An arginine, long and positively charged, sits on a loop of the ADP-ribose glycohydrolase OARD1 beside a leucine and a glycine. That loop, neighbouring loops and a helix form the site for an 87-residue, three-helix minibinder. All structures and binding effects here come from computation, and none was measured.

Target sequence: MAGSPNEDSEGSRITYVKGDLFACPQTDSLVHCISEDCRMGAGIAVLFKKKFGGVQELLNQQKKSGEVAVLKRDGRYIYYLITKKRASHKPTYENLRKSLEAMKSHCLKNGVTDLSMPRIGCGLDRLQWENVSAIIEEVFEATDIRITVYTL

Starting binder: QSFEEVIQRQERALRRIQQLMSPEQEAEFDRLAEENERILEEATEAVEAVEEEDEDAEEEIDAILLRMLEEGLAAAEALLARVEASQ

The predicted pose of the binder on its target:
């Protein structure tokens, strides 16, 4: 038996893949960060808007910084972490952690076991991936949820 | 260029800027973020102006969004060039 498939998820919460996020397994739920006004105009957010639509549906949820908005698409969830008020603002690590906790709660209630995401909070948001990934590890520590991070 | 290629190039530029930028240059990054919001606002208005009954509406919207991303990329690459020149 090759050892890779069973090196197992308890010891490794985050797996990194270089590739197209949207080529992830169709059963994975997806994650990215947006502002409260749900404007998706920079970076990978544009692809989420093109692929899943739902801007008015997200606006109707009226989520604030520290919360999560959710679309259900094709039997999985698309999570929109609300980390800042305006698109040009810098998010805080506190609001990111709160949004991740809200997402974890939704995952546990709804049986989500696999999440795929980009390096959230990076780029124009200017958070440090080292800090963001540490927060992700802490928030999901007590779960069996697998997280895959895609880089292009 | 595809959407993915423009996004990838912008991500690389922004990551490189963040690695190289001195504290004195953080105001330039703030201006970059504001420029990207302005580009987004202009693209949003352009998308809203597309006639929904146009048979080419989807292609027009895609072209607007790609141009928006390319403008964001150009702004990031210009900042990167200035940051690199200051090294």
């Amino acid at each position: 038996m090759a050892g890779s498939p069973n090196e197992d998820s308890e010891g490794s919460r985050i797996t990194y893949v270089k590739g197209d996020l949207f080529a992830c397994p169709q059963t994975d739920s997806l994650v990215h960060c947006i502002s409260e006004d749900c404007r998706m105009g920079a970076g990978i957010a544009v692809l989420f808007k093109k692929k899943f639509g739902g801007v008015q549906e997200l606006l109707n949820q009226q989520k604030k910084s520290g919360e999560v908005a959710v679309l259900k698409r094709d039997g999985r969830y698309i999570y929109y972490l609300i980390t800042k008020k305006r698109a040009s603002h810098k998010p805080t690590y506190e609001n990111l952690r709160k949004s991740l906790e809200a997402m974890k709660s939704h995952c546990l209630k709804n049986g989500v076991t696999d999440l795929s995401m980009p390096r959230i909070g990076c780029g124009l948001d200017r958070l440090q991936w080292e800090n963001v990934s540490a927060i992700i590890e802490e928030v999901f520590e007590a779960t069996d949820i697998r997280i895959t991070v895609y880089t292009l | 260029q595809s959407f993915e290629e423009v996004i990838q190039r912008q991500e690389r530029a922004l990551r490189r800027i963040q690695q190289l930028m001195s504290p004195e240059q953080e105001a330039e990054f703030d201006r970059l973020a504001e420029e990207n919001e302005r580009i987004l606002e202009e693209a949003t208005e352009a998308v809203e102006a597309v006639e929904e009954e146009d048979e080419d509406a989807e292609e027009e919207i895609d072209a607007i969004l790609l141009r928006m991303l390319e403008e964001g990329l150009a702004a990031a690459e210009a900042l990167l060039a200035r940051v690199e020149a200051s090294q």

Each round mutates the template, the best binder so far, and is judged against it. Residues belong to the binder unless marked as the target's.

Problem: E37, on helix 2, forms a salt bridge with target R86 and a hydrogen bond with target S88, though it lies near the like charge of target D37. E41 grazes target R39 and R86. D62, on helix 3, pairs with target K50. Is the E37D+E41I+D62N variant predicted to strengthen or weaken binding?

Solution: Predicted to weaken it greatly, so the template stays. The variant cannot be placed reliably on the target. Shortening one acid and removing two others probably costs attraction to this basic surface, but the mutations cannot be judged separately.

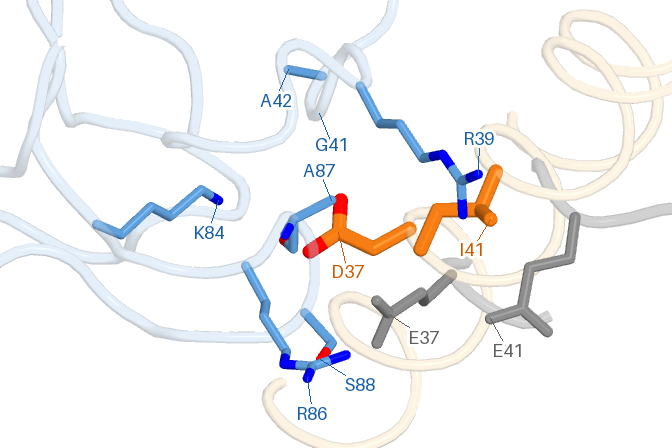
E37D and E41I near target R39, R86 and S88, with old side chains gray, new ones orange and target residues blue. Dashes in these pictures mark polar contacts in a single prediction; the text goes by what most predictions agree on, which may be fewer bonds.

Problem: Q18, on helix 1, hydrogen-bonds to the backbone of target R126. Describe the change in predicted affinity resulting from Q18K.

Solution: Predicted affinity falls, and the mutation is dropped. K18 bonds to the backbone of target C122 instead, and E41 settles against target R39. A neutral amide may suit this spot better than a positive charge so close to an arginine.

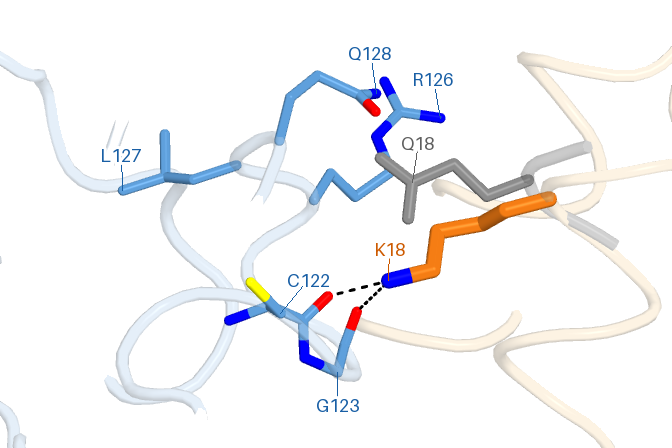
Q18K with target C122, G123 and R126.

Problem: I7, on helix 1, rests against target G43, I44 and L47, while M68, on helix 3, touches target G41. Suppose I7V+M68I were introduced. What would happen to binding?

Solution: It would probably weaken, so the template stands. V7 keeps the same partners, but I68 has no lasting contact and L40 loses target R39. Valine may fill its space less fully, and branched isoleucine may lack methionine's reach.

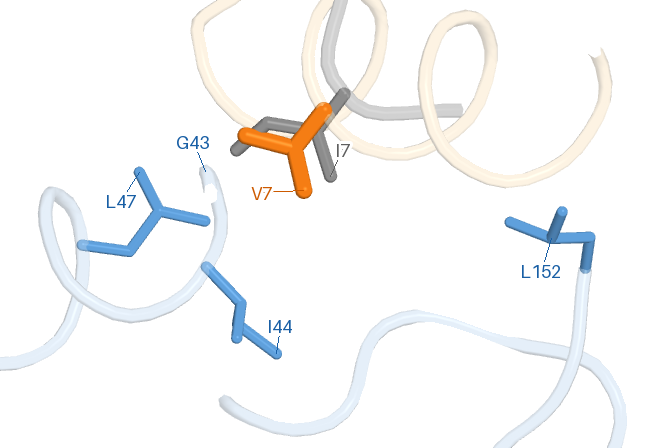
I7V with target G43, I44 and L47.

Problem: T44, on helix 2, only brushes target R39, and G72, on helix 3, makes no regular contact. What does T44E+G72Q do to the modelled strength of the complex?

Solution: Strengthens it, and this variant becomes the template. E44 forms a salt bridge with target R39. Q72 hydrogen-bonds to the backbone of target G41 and lies against target A42. M68 shifts from target G41 to V46, while N36 loses target L124 and E37 its bridge to target R86. Both longer side chains reach complementary partners, so either or both may explain the gain.

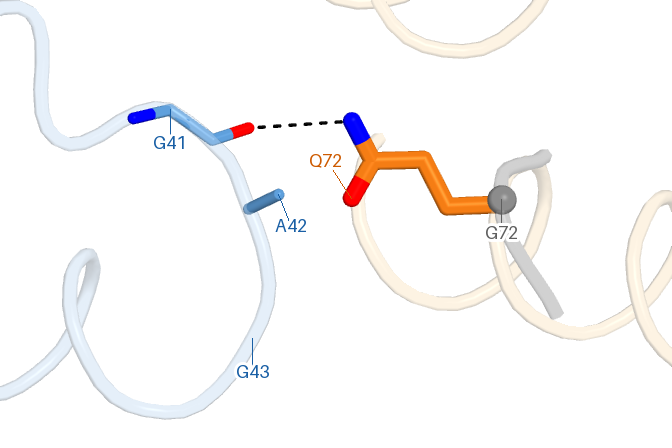
G72Q with target G41, A42 and G43.

Problem: M68 now leans on target V46. Is M68L predicted to make this a weaker binder?

Solution: No, predicted binding is about the same, and M68 stays. L68 keeps target V46, L65 gains contact with target V46 and K50, and Q18 adds a bond to the backbone of target L127. One nonpolar side chain apparently stands in for the other, and extra contacts need not mean a better design.

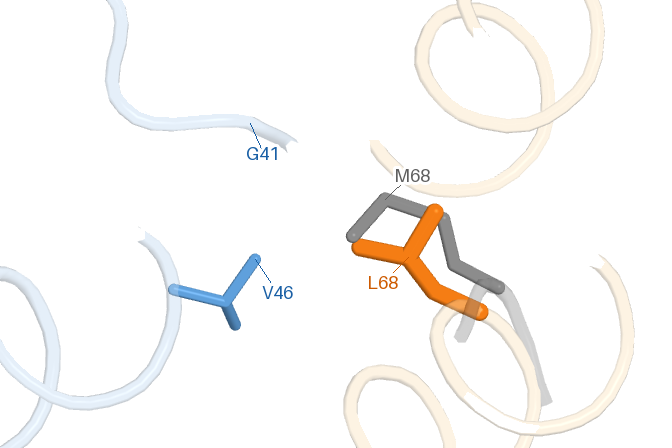
M68L with target G41 and V46.

Problem: L14, on helix 1, covers target G123 and L124. V83, on helix 3, makes no consistent contact. Is L14Y+V83I predicted to strengthen or weaken binding?

Solution: Neither; predicted binding stays about the same, as does the template. Y14 covers the same residues and I83 remains out of contact. This loop seems to accept a ring as readily as a leucine.

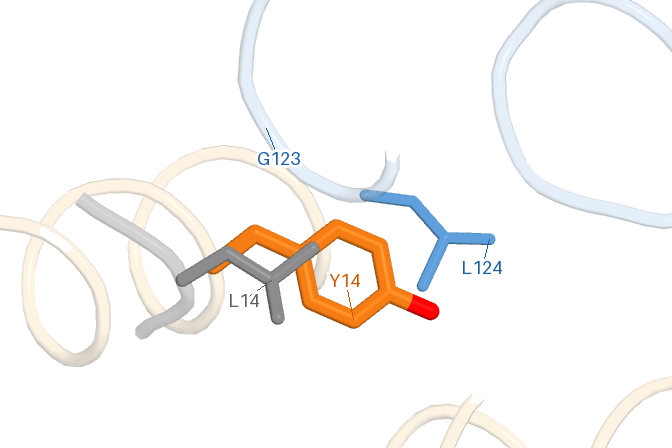
L14Y with target G123 and L124.

Problem: Q8, on helix 1, touches target L152 and hydrogen-bonds to its backbone. F29, on helix 2, lies against target R126, and Q72 holds target G41 and A42. Describe the change in predicted affinity resulting from Q8R+F29L+Q72Y.

Solution: Predicted affinity falls sharply, and the variant is discarded. All three positions keep their neighbours, and Y72 even retains the bond to target G41. However, R8 lacks the backbone bond and Q18 loses its hold on target R126. A looser fit around that arginine may contribute, though no single mutation can be blamed.

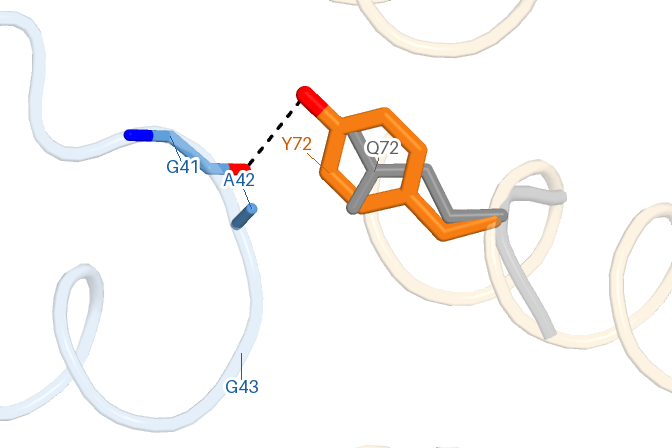
Q72Y with target G41, A42 and G43.

Problem: Q10, on helix 1, only skims target G43. Suppose Q10L were introduced. What would happen to binding?

Solution: It would probably weaken a great deal, so Q10 stays. L10 skims the same glycine, and the local contacts do not explain the drop. Q18 loses its bond to the backbone of target R126, which hints at an indirect effect along the helix.

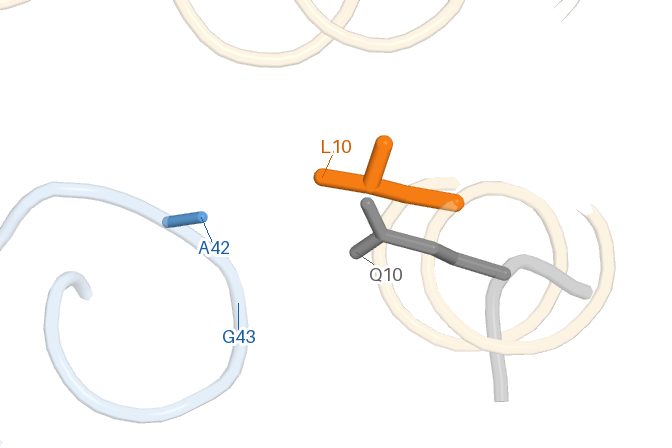
Q10L with target A42 and G43.

Problem: L14 covers target G123 and L124, L32 on helix 2 touches target L124, and L69 on helix 3 meets target V46. What does L14N+L32R+L69H do to the modelled strength of the complex?

Solution: Weakens it severely, and the template is kept. N14 retains only target L124, R32 loses contact, and H69 stays by target V46. Other contacts rearrange, with I7 leaving target I44 and Q72 losing its bond to target G41. Polar replacements probably make poor cover for the target's leucine and valine.

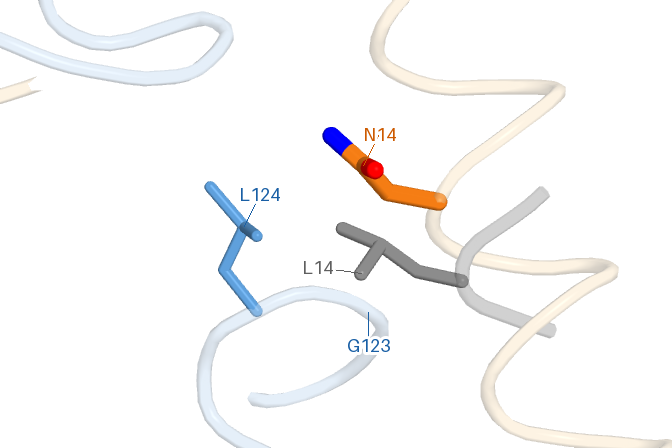
L14N with target G123 and L124.

Problem: D62 forms a salt bridge with target K50. Is D62K predicted to make this a weaker binder?

Solution: Yes, far weaker in the prediction, so D62 stays. No dependable bound arrangement emerges. Lysine facing lysine would turn attraction into repulsion. The first round also removed this acid and gave no reliable placement, suggesting that the negative charge itself matters.

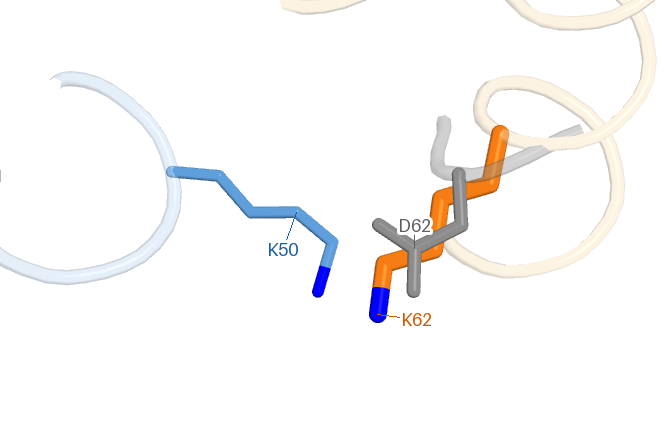
D62K beside target K50, with the variant laid onto the earlier design's pose.

Problem: On helix 1, Q8 bonds to the backbone of target L152, L14 covers target G123 and L124, and R15 sits near the like charge of target R119. Is Q8A+L14Y+R15E predicted to strengthen or weaken binding?

Solution: Predicted to strengthen it, and all three enter the template. A8 touches target L152 without the hydrogen bond, Y14 keeps leucine's partners, and E15 forms no stable contact. Relief of repulsion is one possibility, but the credit cannot be divided. L14Y made little difference earlier, alongside V83I.

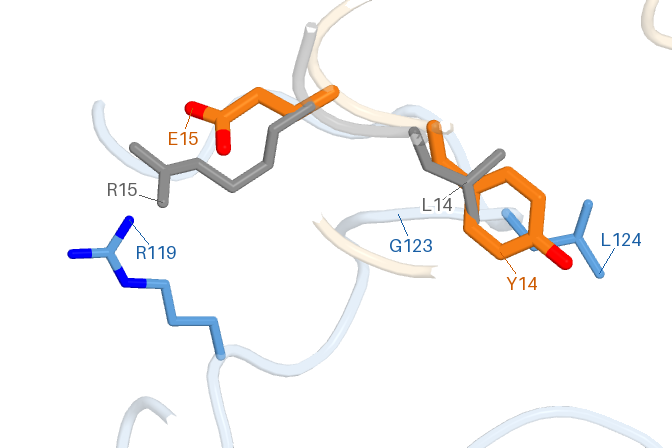
L14Y and R15E with target R119, G123 and L124.

Problem: L40, on helix 2, rests against target R39 and G41. Describe the change in predicted affinity resulting from L40Y.

Solution: Predicted affinity rises, and Y40 joins the template. It keeps both partners, adds target M40 and hydrogen-bonds to target K49, while E37 gains contact with target A87. Tyrosine probably fits because its ring spreads over the loop and its hydroxyl reaches the lysine.

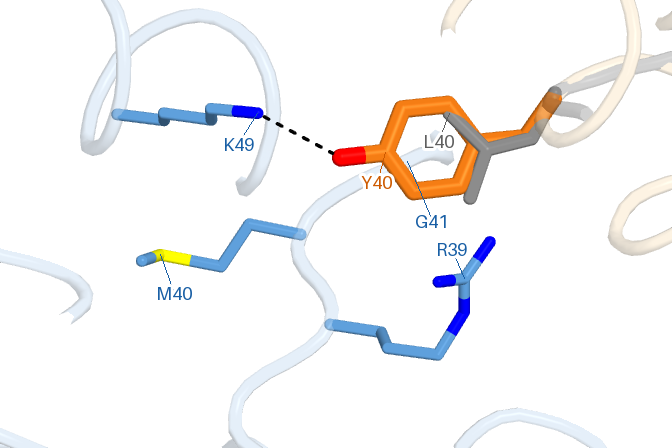
L40Y with target R39, M40, G41 and K49.

Problem: F3, near the start of helix 1, lies against target L47 and K50. Suppose F3W were introduced. What would happen to binding?

Solution: It would probably weaken, so F3 stays. W3 touches target L47 but no longer target K50. The larger ring may be unable to lie along both, so more bulk buys less coverage.

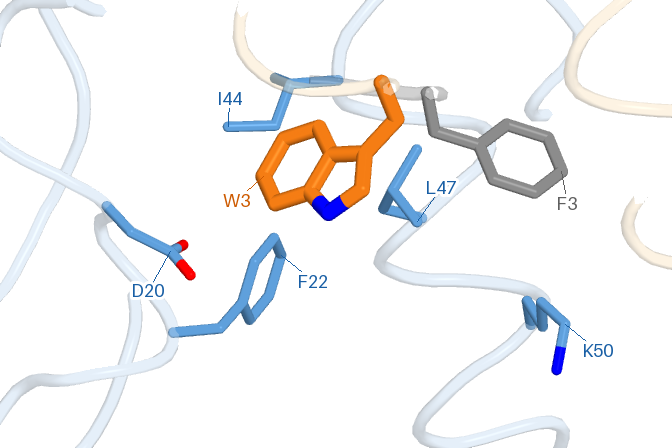
F3W with target I44, L47 and K50.

Problem: I7 contacts target G43, I44 and L47, and F29 contacts target L124 and R126. What does I7S+F29W do to the modelled strength of the complex?

Solution: Weakens it greatly, and neither mutation is kept. S7 retains only target L47, and Y40 loses target M40. W29 adds target G123, E4 pairs with target K51, and Q18 gains backbone bonds, evidently without compensating. Small, polar serine probably leaves the hydrophobic patch poorly covered, although tryptophan could share the blame.

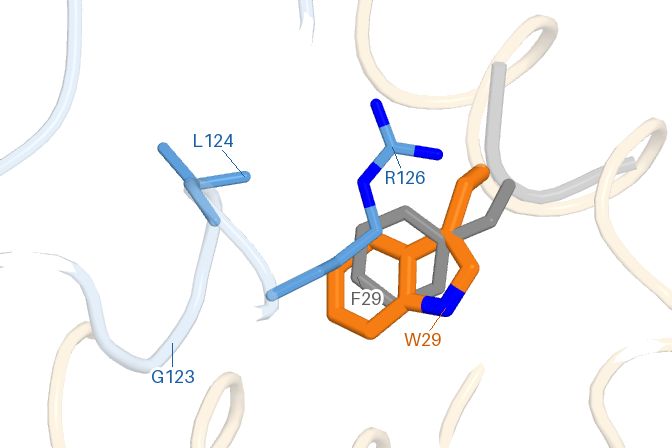
F29W with target G123, L124 and R126.

Problem: Q18 hydrogen-bonds to the backbone of target R126, Y40 to target K49, and Q72 to the backbone of target G41. Is Q18L+Y40L+Q72M predicted to make this a weaker binder?

Solution: Yes, much weaker by prediction, and the template holds. L18 still touches target R126, L40 target R39 and G41, and M72 target A42, but those hydrogen bonds are gone, as is the contact with target M40. Nonpolar contact apparently cannot replace them. Only position 40 has had this comparison alone, and it favored tyrosine.

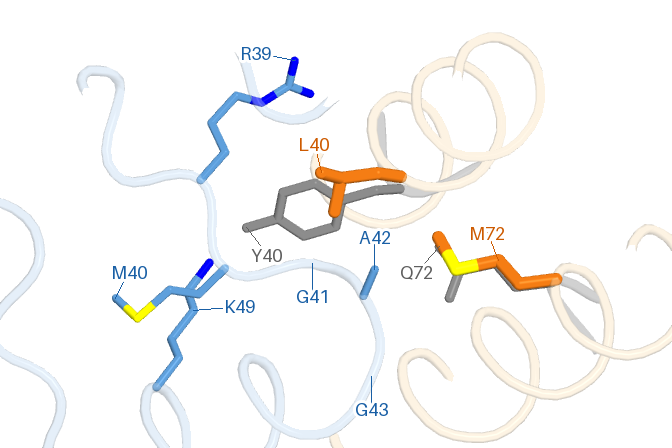
Y40L and Q72M with target R39, M40, G41, A42 and K49.

Problem: Y40 spans target R39, M40 and G41 and bonds to target K49, while E44 pairs with target R39. Is Y40D+E44D predicted to strengthen or weaken binding?

Solution: Neither; predicted binding hardly moves, so Y40 and E44 remain. D40 forms a salt bridge with target R39 and touches target G41, and D44 bridges target R39 and K49. E37 gives up its own bridge to target R39. The new charge pairs may offset the lost ring, offering another way to engage the same basic residues.

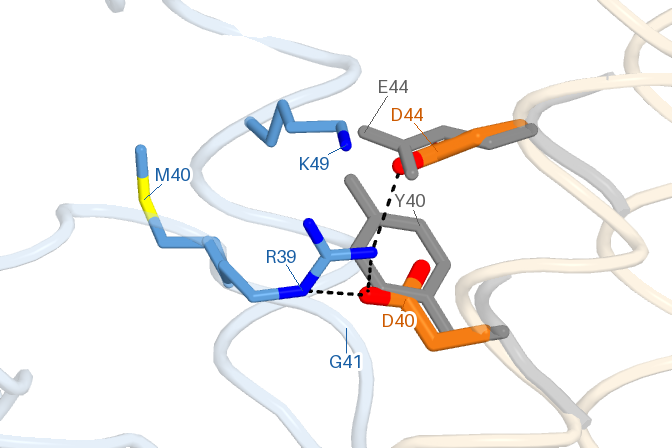
Y40D and E44D with target R39, M40, G41 and K49.

Problem: Q10 grazes target G43, E15 grazes target R119, and E26, on helix 2, forms a salt bridge with target R126. Describe the change in predicted affinity resulting from Q10A+E15R+E26Q.

Solution: Predicted affinity holds steady, and the template is unchanged. A10 loses contact, R15 again sits near the like charge of target R119, Q26 only brushes target R126, and N36 gains target L124. Unless effects cancel, neither acid is essential, which casts doubt on charge relief as the source of the earlier gain.

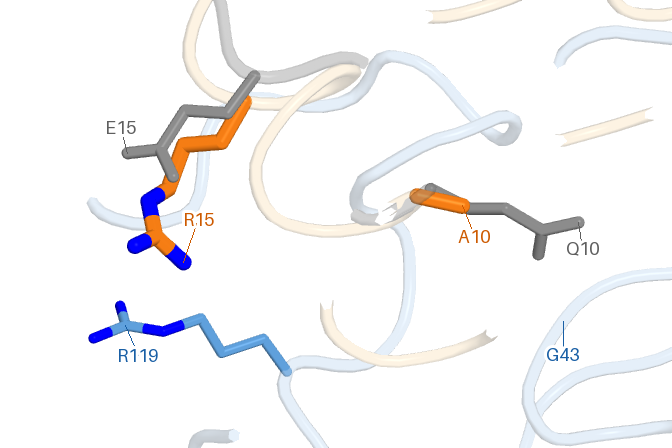
E15R and Q10A with target G43 and R119.

Problem: E41, on helix 2, makes glancing contact with target R39, as L65, on helix 3, does with target V46. Suppose E41L+L65F were introduced. What would happen to binding?

Solution: It would probably weaken, so the variant is set aside. Neither new side chain makes closer contact. E44 switches from target R39 to K49, Y40 loses target M40, and E37 loses target A87. Lost charge or added bulk may disturb these neighbours.

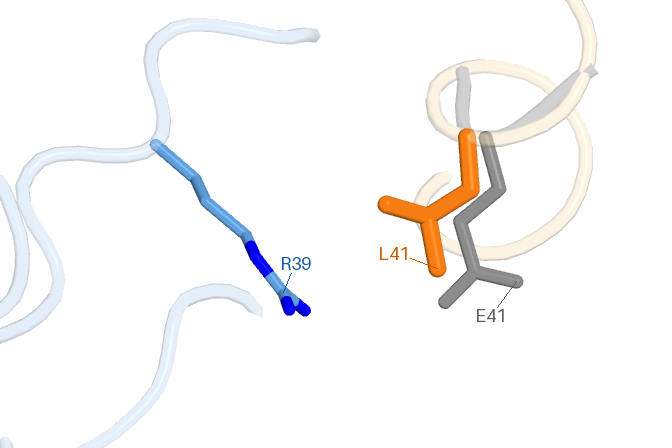
E41L with target R39.

The best design overall carries Q8A+L14Y+R15E+L40Y+T44E+G72Q. It is predicted to bind far better than the starting binder, and its interface is modelled with confidence.

Final binder: QSFEEVIARQERAYERIQQLMSPEQEAEFDRLAEENERIYEEAEEAVEAVEEEDEDAEEEIDAILLRMLEEQLAAAEALLARVEASQ

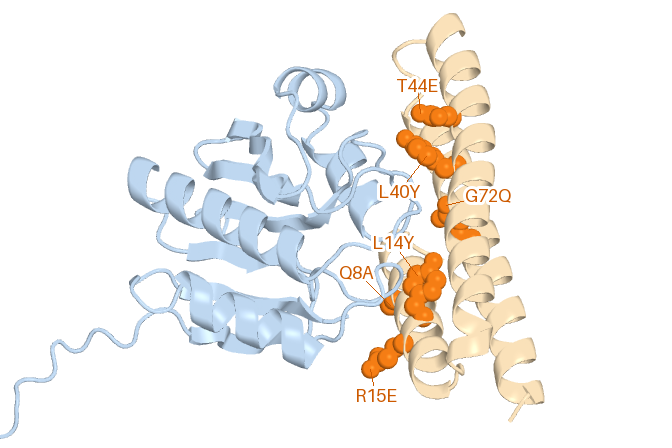
The final complex, with the target pale blue, the binder pale orange and side chains that differ from the start as orange spheres.

The predictions favor a binder that meets this target's basic residues with acids and covers the nonpolar patches between them. D62, opposite target K50, is the best-supported charge. E37 and E44 engage target R39, while D30 and the apparently more dispensable E26 engage target R126. At position 40, tyrosine is preferred to leucine, though aspartates at both 40 and 44 do about as well.

The favored nonpolar cover is F3 and I7 over the helix bearing target L47, methionine or leucine at 68 and leucine at 69 against target V46, and leucine or tyrosine at 14, with F29, over the loop bearing target L124. Glutamines at 18 and 72 supply hydrogen bonds to the backbone of target R126 and G41.

The predictions argue against lysine at 18 or 62, tryptophan at 3 and leucine at 10. With less certainty, because the mutations came in groups, they also discourage small or polar residues on the hydrophobic patches and nonpolar replacements for the hydrogen-bonding side chains.